Nanobody design against a phage tail assembly chaperone-like domain-containing protein

The target is a phage tail assembly chaperone-like domain-containing protein, or possibly one domain of it.

Target sequence: MTFTLNSNFEDAIDSVKWDQIRIWRDEELRLSDWTQLTDAPVDKSAWAEYRQALRDLPAKGGSPDKVVFPEKP

Starting nanobody, numbered sequentially along the chain: QVQLQESGGGLVQPGGSLRLSCAASGSISSLYVMGWYRQVPGKERELVATIDIRDNTYFADSARGRFTISRGNAKNTVYLQMNNLKPEDTAVYYCWSINVRRPSESTWGQGTQVTVSS

Backbone model:
């Protein structure tokens, strides 16, 4: 896909960083969908907690440099 | 650490084309973004184009439709194809690598001069 950069240099950098975080988060959610199946042989509570941390990562207006990336169970 | 080696700058007539190359060496991790910014002496920097790990491309309005950005076979090299060059494209072009997970590891190259003159 092709996107337009913001005219302000620092804003452009931050928007690209946020897009990368969202792409990574969406892929991590997709790769962990199976942990939520009824019969999955994992600690479902720990994985649900990780997945919630992933969903909470994007914040409008915040600095992407201050994001704390959650760790897998 | 990532190290960047730029090439491809030079002098070209208006309407001409140039291809800039940036080779990254060292450890490339996930959440890296590579791209180009440019600076004309006395003016603010402009982020020209970036390409992410999924090959999404981002362009400044001034570059849209005239420039393309792509990766090489090894994914460590980024190219900026500049077509229909104009005198206002004259600048030093810097390759840039952003490490989103470790911002202190973000780096840029030494720059390559692009001059568009009649």
């Amino acid at each position: 896909m092709t996107f337009t950069l913001n005219s302000n240099f620092e804003d452009a950098i931050d928007s690209v960083k946020w897009d990368q975080i969202r792409i990574w988060r969406d892929e991590e959610l997709r790769l962990s969908d199976w942990t939520q199946l009824t019969d999955a042989p994992v600690d479902k509570s720990a994985w649900a907690e990780y997945r919630q941390a992933l969903r909470d990562l994007p914040a409008k207006g915040g600095s992407p440099d201050k994001v704390v990336f959650p760790e897998k169970p | 650490q990532v190290q960047l080696q730029e090439s491809g700058g030079g002098l070209v007539q208006p309407g001409g084309s140039l291809r800039l190359s940036c080779a990254a060496s060292g450890s490339i991790s996930s959440l890296y973004v590579m791209g180009w910014y440019r600076q004309v002496p006395g003016k603010e920097r402009e982020l020209v184009a970036t390409i992410d790990i999924r090959d999404n491309t981002y362009f400044a309005d001034s570059a849209r439709g005239r420039f393309t950005i792509s990766r090489g076979n090894a994914k460590n090299t980024v190219y900026l194809q500049m077509n229909n060059l104009k005198p206002e494209d004259t600048a030093v072009y810097y390759c840039w690598s952003i490490n989103v997970r470790r911002p202190s590891e973000s780096t840029w190259g030494q720059g390559t001069q692009v001059t568009v003159s009649s």

Every structure and binding outcome here is computed, and none is measured.

Step 1. The binder bearing L31I+I53P+T57Y+F59S is predicted to bind far worse than the starting design, which remains the reference, the best design so far. In the reference, binder L31 rests against target Q20, W24 and F69, and I53 grazes target Q20. Binder T57 and F59 form backbone hydrogen bonds with the target's N-terminal segment at M1, F3 and L5. Proline could distort the CDR2 loop that presents this pairing, but the variant cannot be placed reliably on the target, so the cause is open.

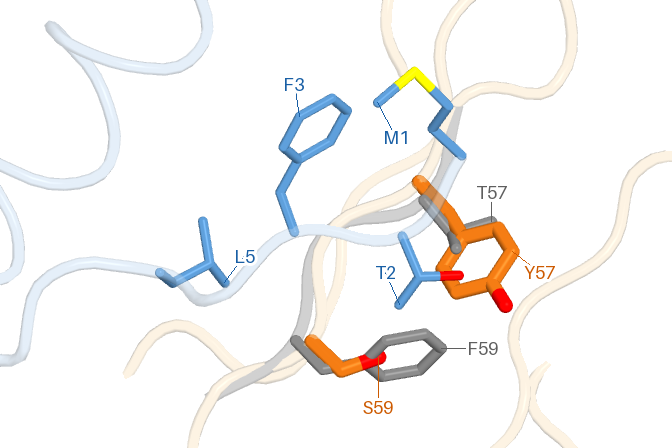
T57Y and F59S laid onto the reference pose near target M1, T2, F3 and L5, with old side chains gray, new ones orange and target residues blue. Each close-up shows one of several predicted models, with close polar atoms joined by dashes; some don't hold up in repeat predictions, and the text doesn't count them.

Step 2. L31F+R54T+N56D+R101Y is predicted to weaken binding sharply and is dropped. Binder R54 normally forms a salt bridge with target E27, N56 lies against target F3, and L31 and R101 both meet target F69. No dependable pose emerges for the variant. Threonine cannot supply the salt bridge, and removing two arginines while adding an aspartate may suit this acidic target poorly.

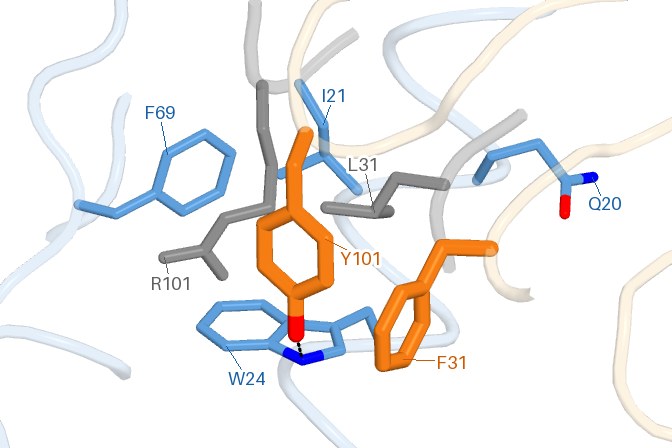
R101Y and L31F with target Q20, I21, W24 and F69.

Step 3. After Y58I+V100Y, predicted affinity is greatly reduced, and the reference stands. Binder Y58 sits among target F3, L5 and V16 and hydrogen-bonds to D19 and Q20, while binder V100 fits against target Q20 and I21. Isoleucine lacks both the ring and the hydroxyl, and tyrosine at 100 may crowd the target helix. Both explanations are inferences, since the variant's placement is uncertain.

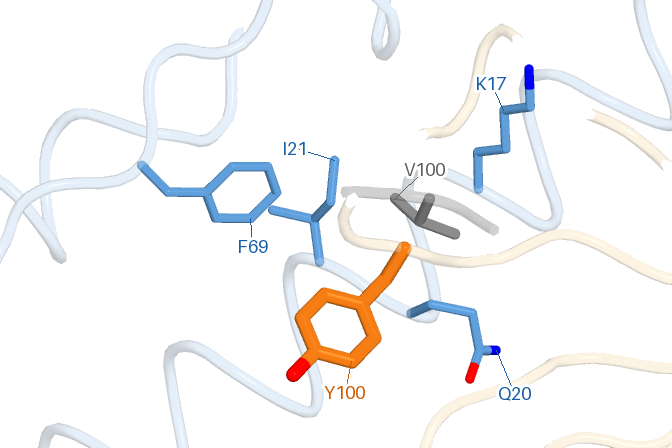
V100Y laid onto the reference pose near target K17, Q20, I21 and F69.

Step 4. Variant T50I+I53T behaves in the model as a severely compromised binder and is set aside. Both original residues are peripheral, with binder T50 just reaching target V16 and I53 just reaching target Q20. These faint contacts do not explain so large a loss, and the variant offers no trustworthy pose to inspect.

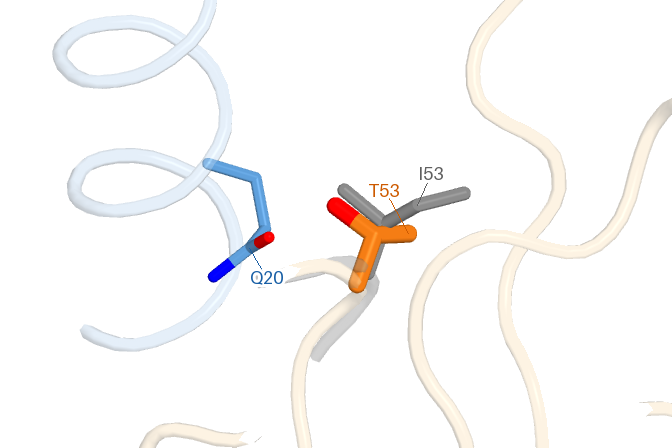
I53T laid onto the reference pose beside target Q20.

Step 5. When F59M+I98V is modeled, the complex is strongly destabilized, so neither change is kept. In the reference, binder F59 leans on target T2 and pairs its backbone with F3 and L5, while binder I98 lies along target K17. Both replacements remain hydrophobic, yet no clear binding arrangement is found. Side-chain shape may matter at one or both sites.

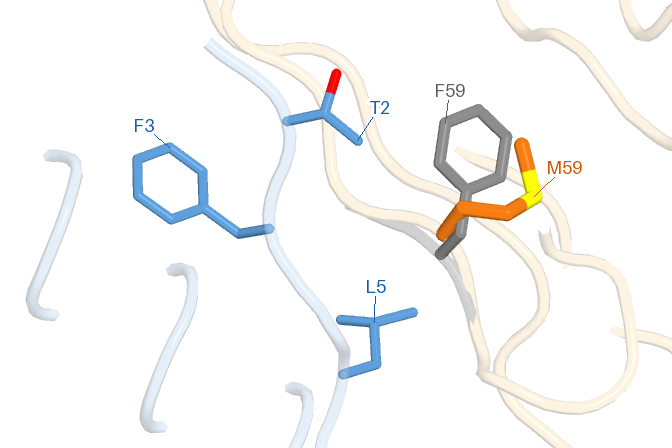
F59M laid onto the reference pose near target T2, F3 and L5.

Step 6. The binder bearing D52E+D55V is expected to stick to the target less well than the reference and is not carried forward. Binder D52 hydrogen-bonds to target Q20, whereas the longer E52 touches it without that bond. Position 55 has no steady contact before or after. Elsewhere, binder R54 loses its salt bridge to target E27, and binder R64 its packing against target T4. The lost polar interactions plausibly account for the decline, though either change could be responsible.

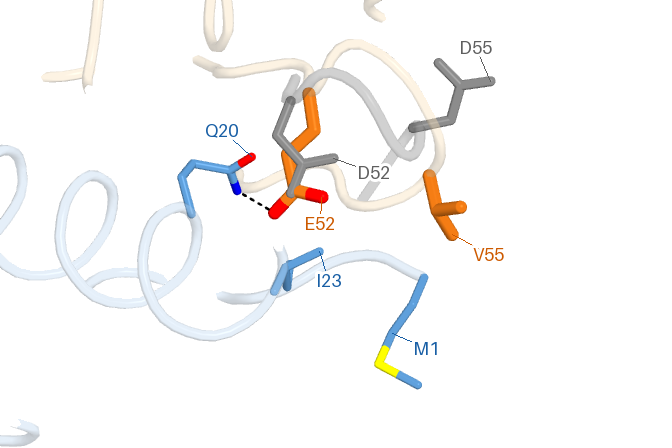
D52E and D55V with target M1, Q20 and I23.

Step 7. I53V+T57S+F59V+I98V is predicted to weaken binding greatly, leaving the reference in place. Each change trims a binder side chain, at 53 near target Q20, at 57 and 59 beside target T2, and at 98 against target K17. Smaller residues could in principle preserve the backbone pairing, but the variant has no reliable pose. An accumulated loss of packing is one possible reason.

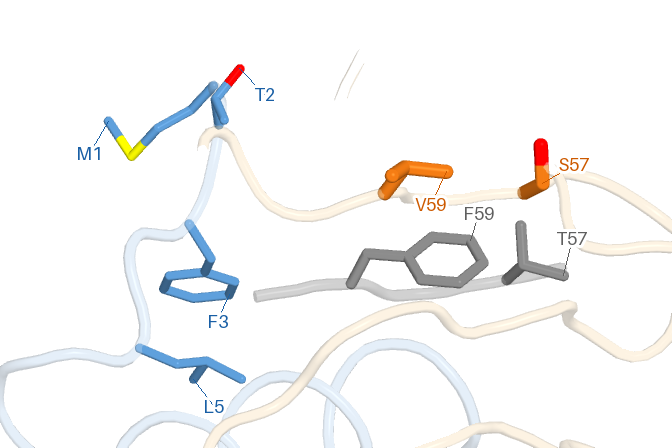
F59V and T57S with target M1, T2, F3 and L5.

Step 8. After L31H+T57I, computed affinity falls steeply, and the pair is discarded. Isoleucine lacks the hydroxyl with which binder T57 can hydrogen-bond to target T2. Histidine puts a polar ring where binder L31 meets the aromatic target residues W24 and F69. Either could be costly, but the new contacts cannot be assigned with confidence.

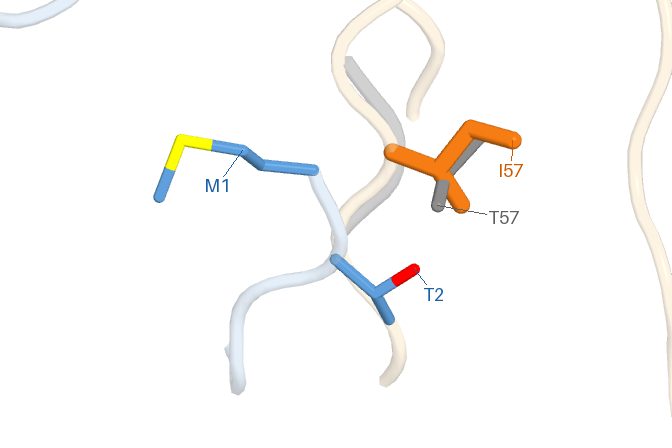
T57I laid onto the reference pose beside target M1 and T2.

Step 9. Variant V33T+Y58L+V100A+P103V is modeled as a much poorer binder and is not kept. Threonine adds polarity where binder V33 meets target V16 and Q20, and leucine cannot reproduce Y58's hydrogen bonds to target D19 and Q20. Alanine at 100 offers less surface to target Q20 and I21, and replacing P103, next to target D65, may loosen CDR3. Without a credible pose, these possible costs cannot be separated.

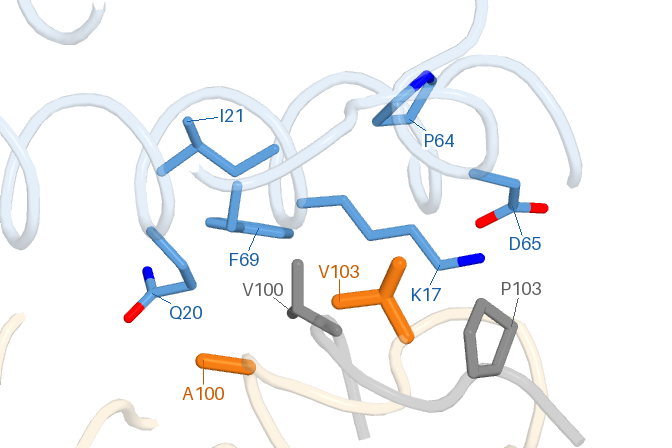
P103V and V100A laid onto the reference pose near target K17, Q20, I21, P64, D65 and F69.

Step 10. With N56G+R101Y, the modeled complex is heavily destabilized, and the starting design is still the reference. Glycine removes the binder side chain that contacts target F3, while tyrosine replaces a flexible, positive arginine beside target F69. The variant's position on the target is unresolved. R101Y also appears in step 2, which casts suspicion on it without isolating it.

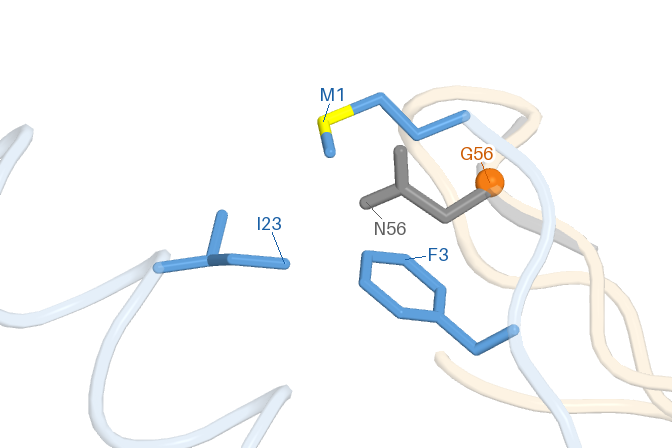
N56G laid onto the reference pose near target M1, F3 and I23.

Step 11. The binder bearing S30H+L31E+W96F+R101V is predicted to bind far better and becomes the reference. Binder S30 has no steady contact, but H30 lies against target W24 and E27, hydrogen-bonds to W24 and E28, and makes a backbone hydrogen bond with Q20. Binder E31 retains only the target W24 contact, F96 touches target I13 more lightly than tryptophan does, and V101 reaches target W24 as well as F69. The pose shifts, settling binder T50 onto target V16, while binder L47, D52 and N56 lose their packing on target I13, Q20 and F3, respectively. Histidine's ring can both pack and hydrogen-bond, which seems well suited to this aromatic and acidic patch, although the gain belongs to the four changes together.

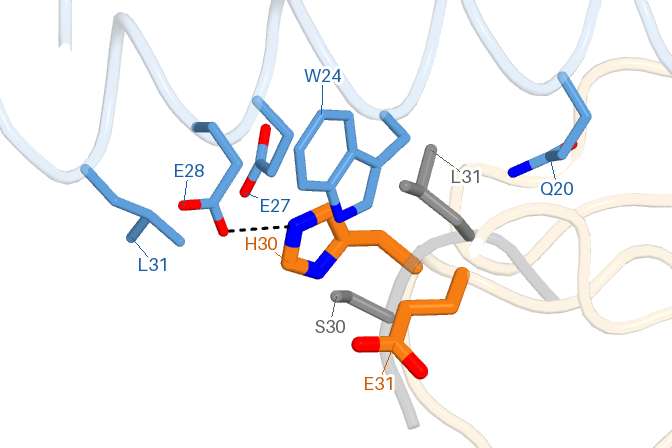
S30H and L31E with target Q20, W24, E27, E28 and L31, the old binder laid onto the new pose.

Step 12. Y32G+F96M is predicted to weaken binding markedly and is dropped. Binder Y32 has a backbone hydrogen bond with target Q20, which G32 only brushes. Binder H30 also loses its hydrogen bond to target W24, and P103 leaves target D65. There are gains too: binder M96 and L47 pack against target I13, and R45 forms a salt bridge with target E10. Glycine may make CDR1 too flexible to hold its bonds, outweighing those additions.

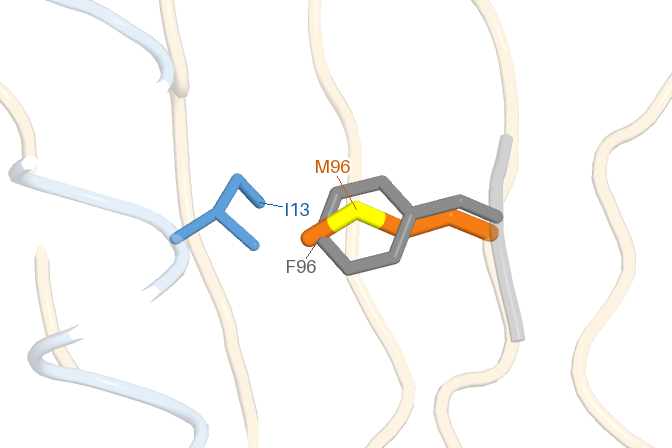
F96M beside target I13.

Step 13. After D52S+Y58P, predicted affinity is improved, and this variant becomes the reference. Binder position 52 only skims target Q20 and I23 as either residue. Y58, closely engaged in the starting design, has no steady contact by this stage, and P58 just reaches target V16. The clearer differences lie elsewhere: binder R45 gains a salt bridge with target E10 and R54 packs against target I23, while P103 loses target D65. The benefit may therefore be indirect, perhaps through a reshaped CDR2 or one less negative charge facing an acidic target.

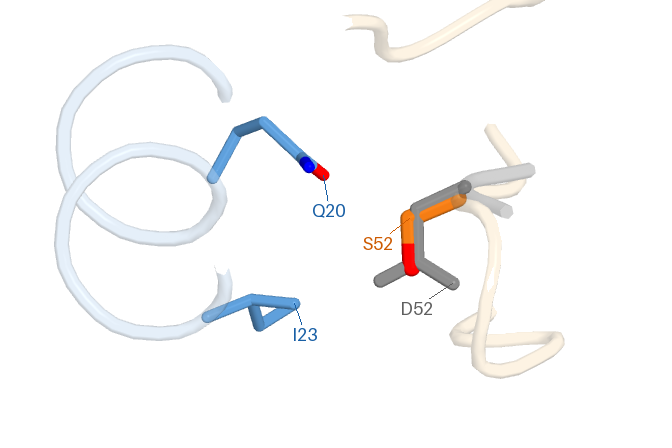
D52S with target Q20 and I23.

Step 14. Variant E31I+P58N behaves as a far weaker binder in the prediction, so the reference holds. Binder E31 rests on target W24, whereas I31 finds no lasting contact. At 58, a glancing contact with target V16 gives way to one with D19. The pose shifts, and binder H30 loses its backbone bond to target Q20 along with its packing and hydrogen bond to W24. Disengagement of CDR1 is the likely cost, and it shows that a more hydrophobic residue need not pack better beside a tryptophan.

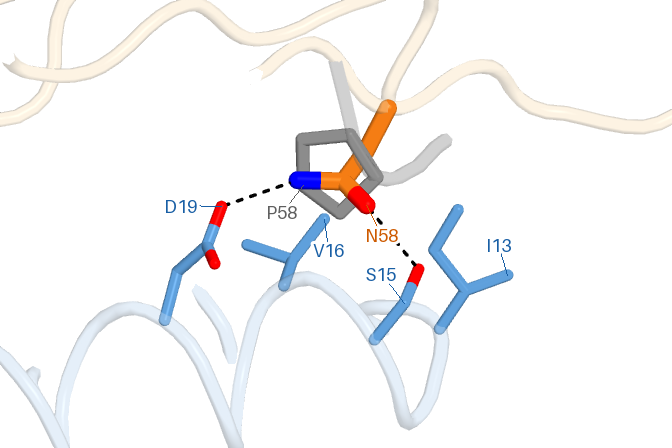
P58N with target I13, S15, V16 and D19, the old binder laid onto the new pose.

Step 15. When H30S+N56G+F96W+V101R is modeled, the complex is greatly destabilized, and the changes are not kept. Three of them restore starting residues. Binder W96 still contacts target I13 and R101 still contacts target W24 and F69, but S30 makes none of histidine's interactions with target Q20, W24, E27 and E28. Binder Y32 loses its backbone bond to target Q20, and G56 gives up faint contacts with target R22 and I23. Relief of a close approach between binder R54 and the like-charged target R30 does not compensate. Losing H30 is the most plausible cause, though it is not tested alone.

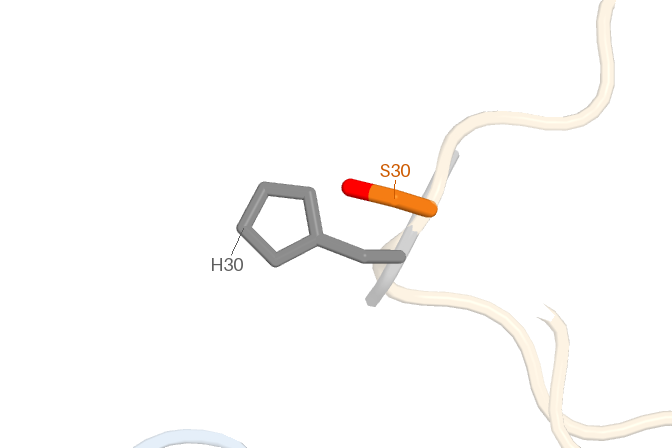
H30S, with the old binder laid onto the new pose.

Step 16. The binder bearing E31S+T50S+N56L+V101A is expected to hold the target far less well than the reference and is set aside. Binder S31 and S50 preserve the contacts with target W24 and V16, respectively, while L56 loses the light touch on target R22 and I23. Binder A101 scarcely reaches target W24 and F69, both of which valine packs against. Reduced hydrophobic cover of this aromatic pair is a reasonable explanation, though the other changes may contribute.

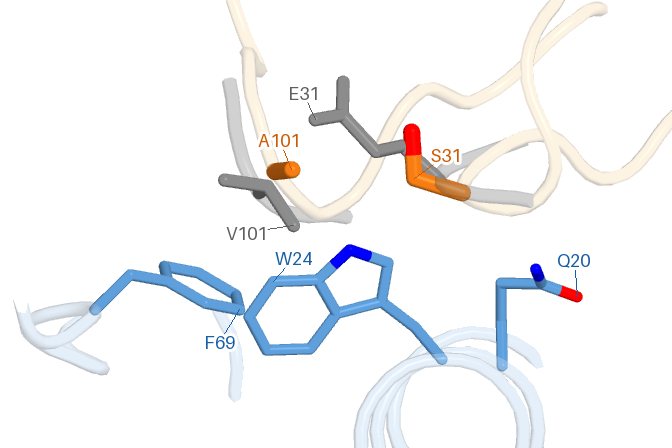
V101A and E31S with target Q20, W24 and F69.

The best design overall comes from step 13. It carries S30H+L31E+D52S+Y58P+W96F+R101V and is predicted to bind far better than the start, with a confidently modeled interface.

Final sequence: QVQLQESGGGLVQPGGSLRLSCAASGSISHEYVMGWYRQVPGKERELVATISIRDNTPFADSARGRFTISRGNAKNTVYLQMNNLKPEDTAVYYCFSINVVRPSESTWGQGTQVTVSS

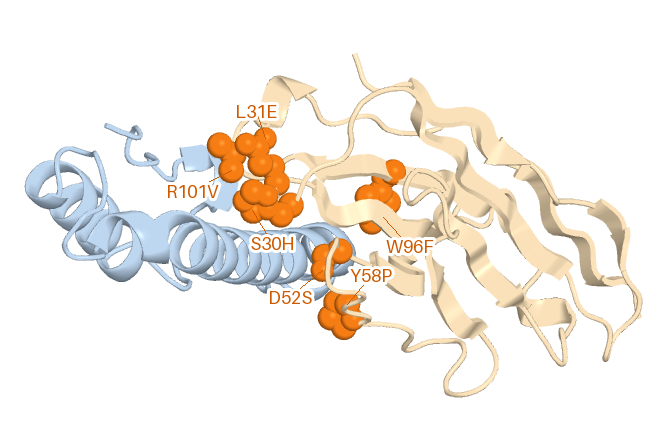
The whole final complex, with the target pale blue, the binder pale orange and side chains that differ from the start as orange spheres.

The predictions favor a binder that follows the target's helical surface from F9 to E28 and also covers F69. In CDR1, they favor histidine at 30 to pack and hydrogen-bond around target W24, E27 and E28, glutamate at 31 against target W24, and tyrosine at 32 with its backbone bond to target Q20. In CDR3, they favor hydrophobic side chains: F96 and I98 on target I13, I98 and V100 along target K17, V100 also at target Q20 and I21, and V101 against target W24 and F69.

Binder V33 and T50 supply compact, branched side chains over target V16. Framework residues Y37, R45 and L47 gather around target F9, and binder arginines 45 and 54 pair with target E10 and E27. Serine at 52 and proline at 58 are favored together despite little direct contact, and the starting contacts with the target's N-terminal segment are absent from the final interface.

The predictions disfavor combinations that loosen CDR1 from target Q20 and W24, such as those containing serine at 30, isoleucine at 31 or glycine at 32, as well as the one that shrinks 101 to alanine. Every step combines changes, so each of these single-position preferences remains an inference.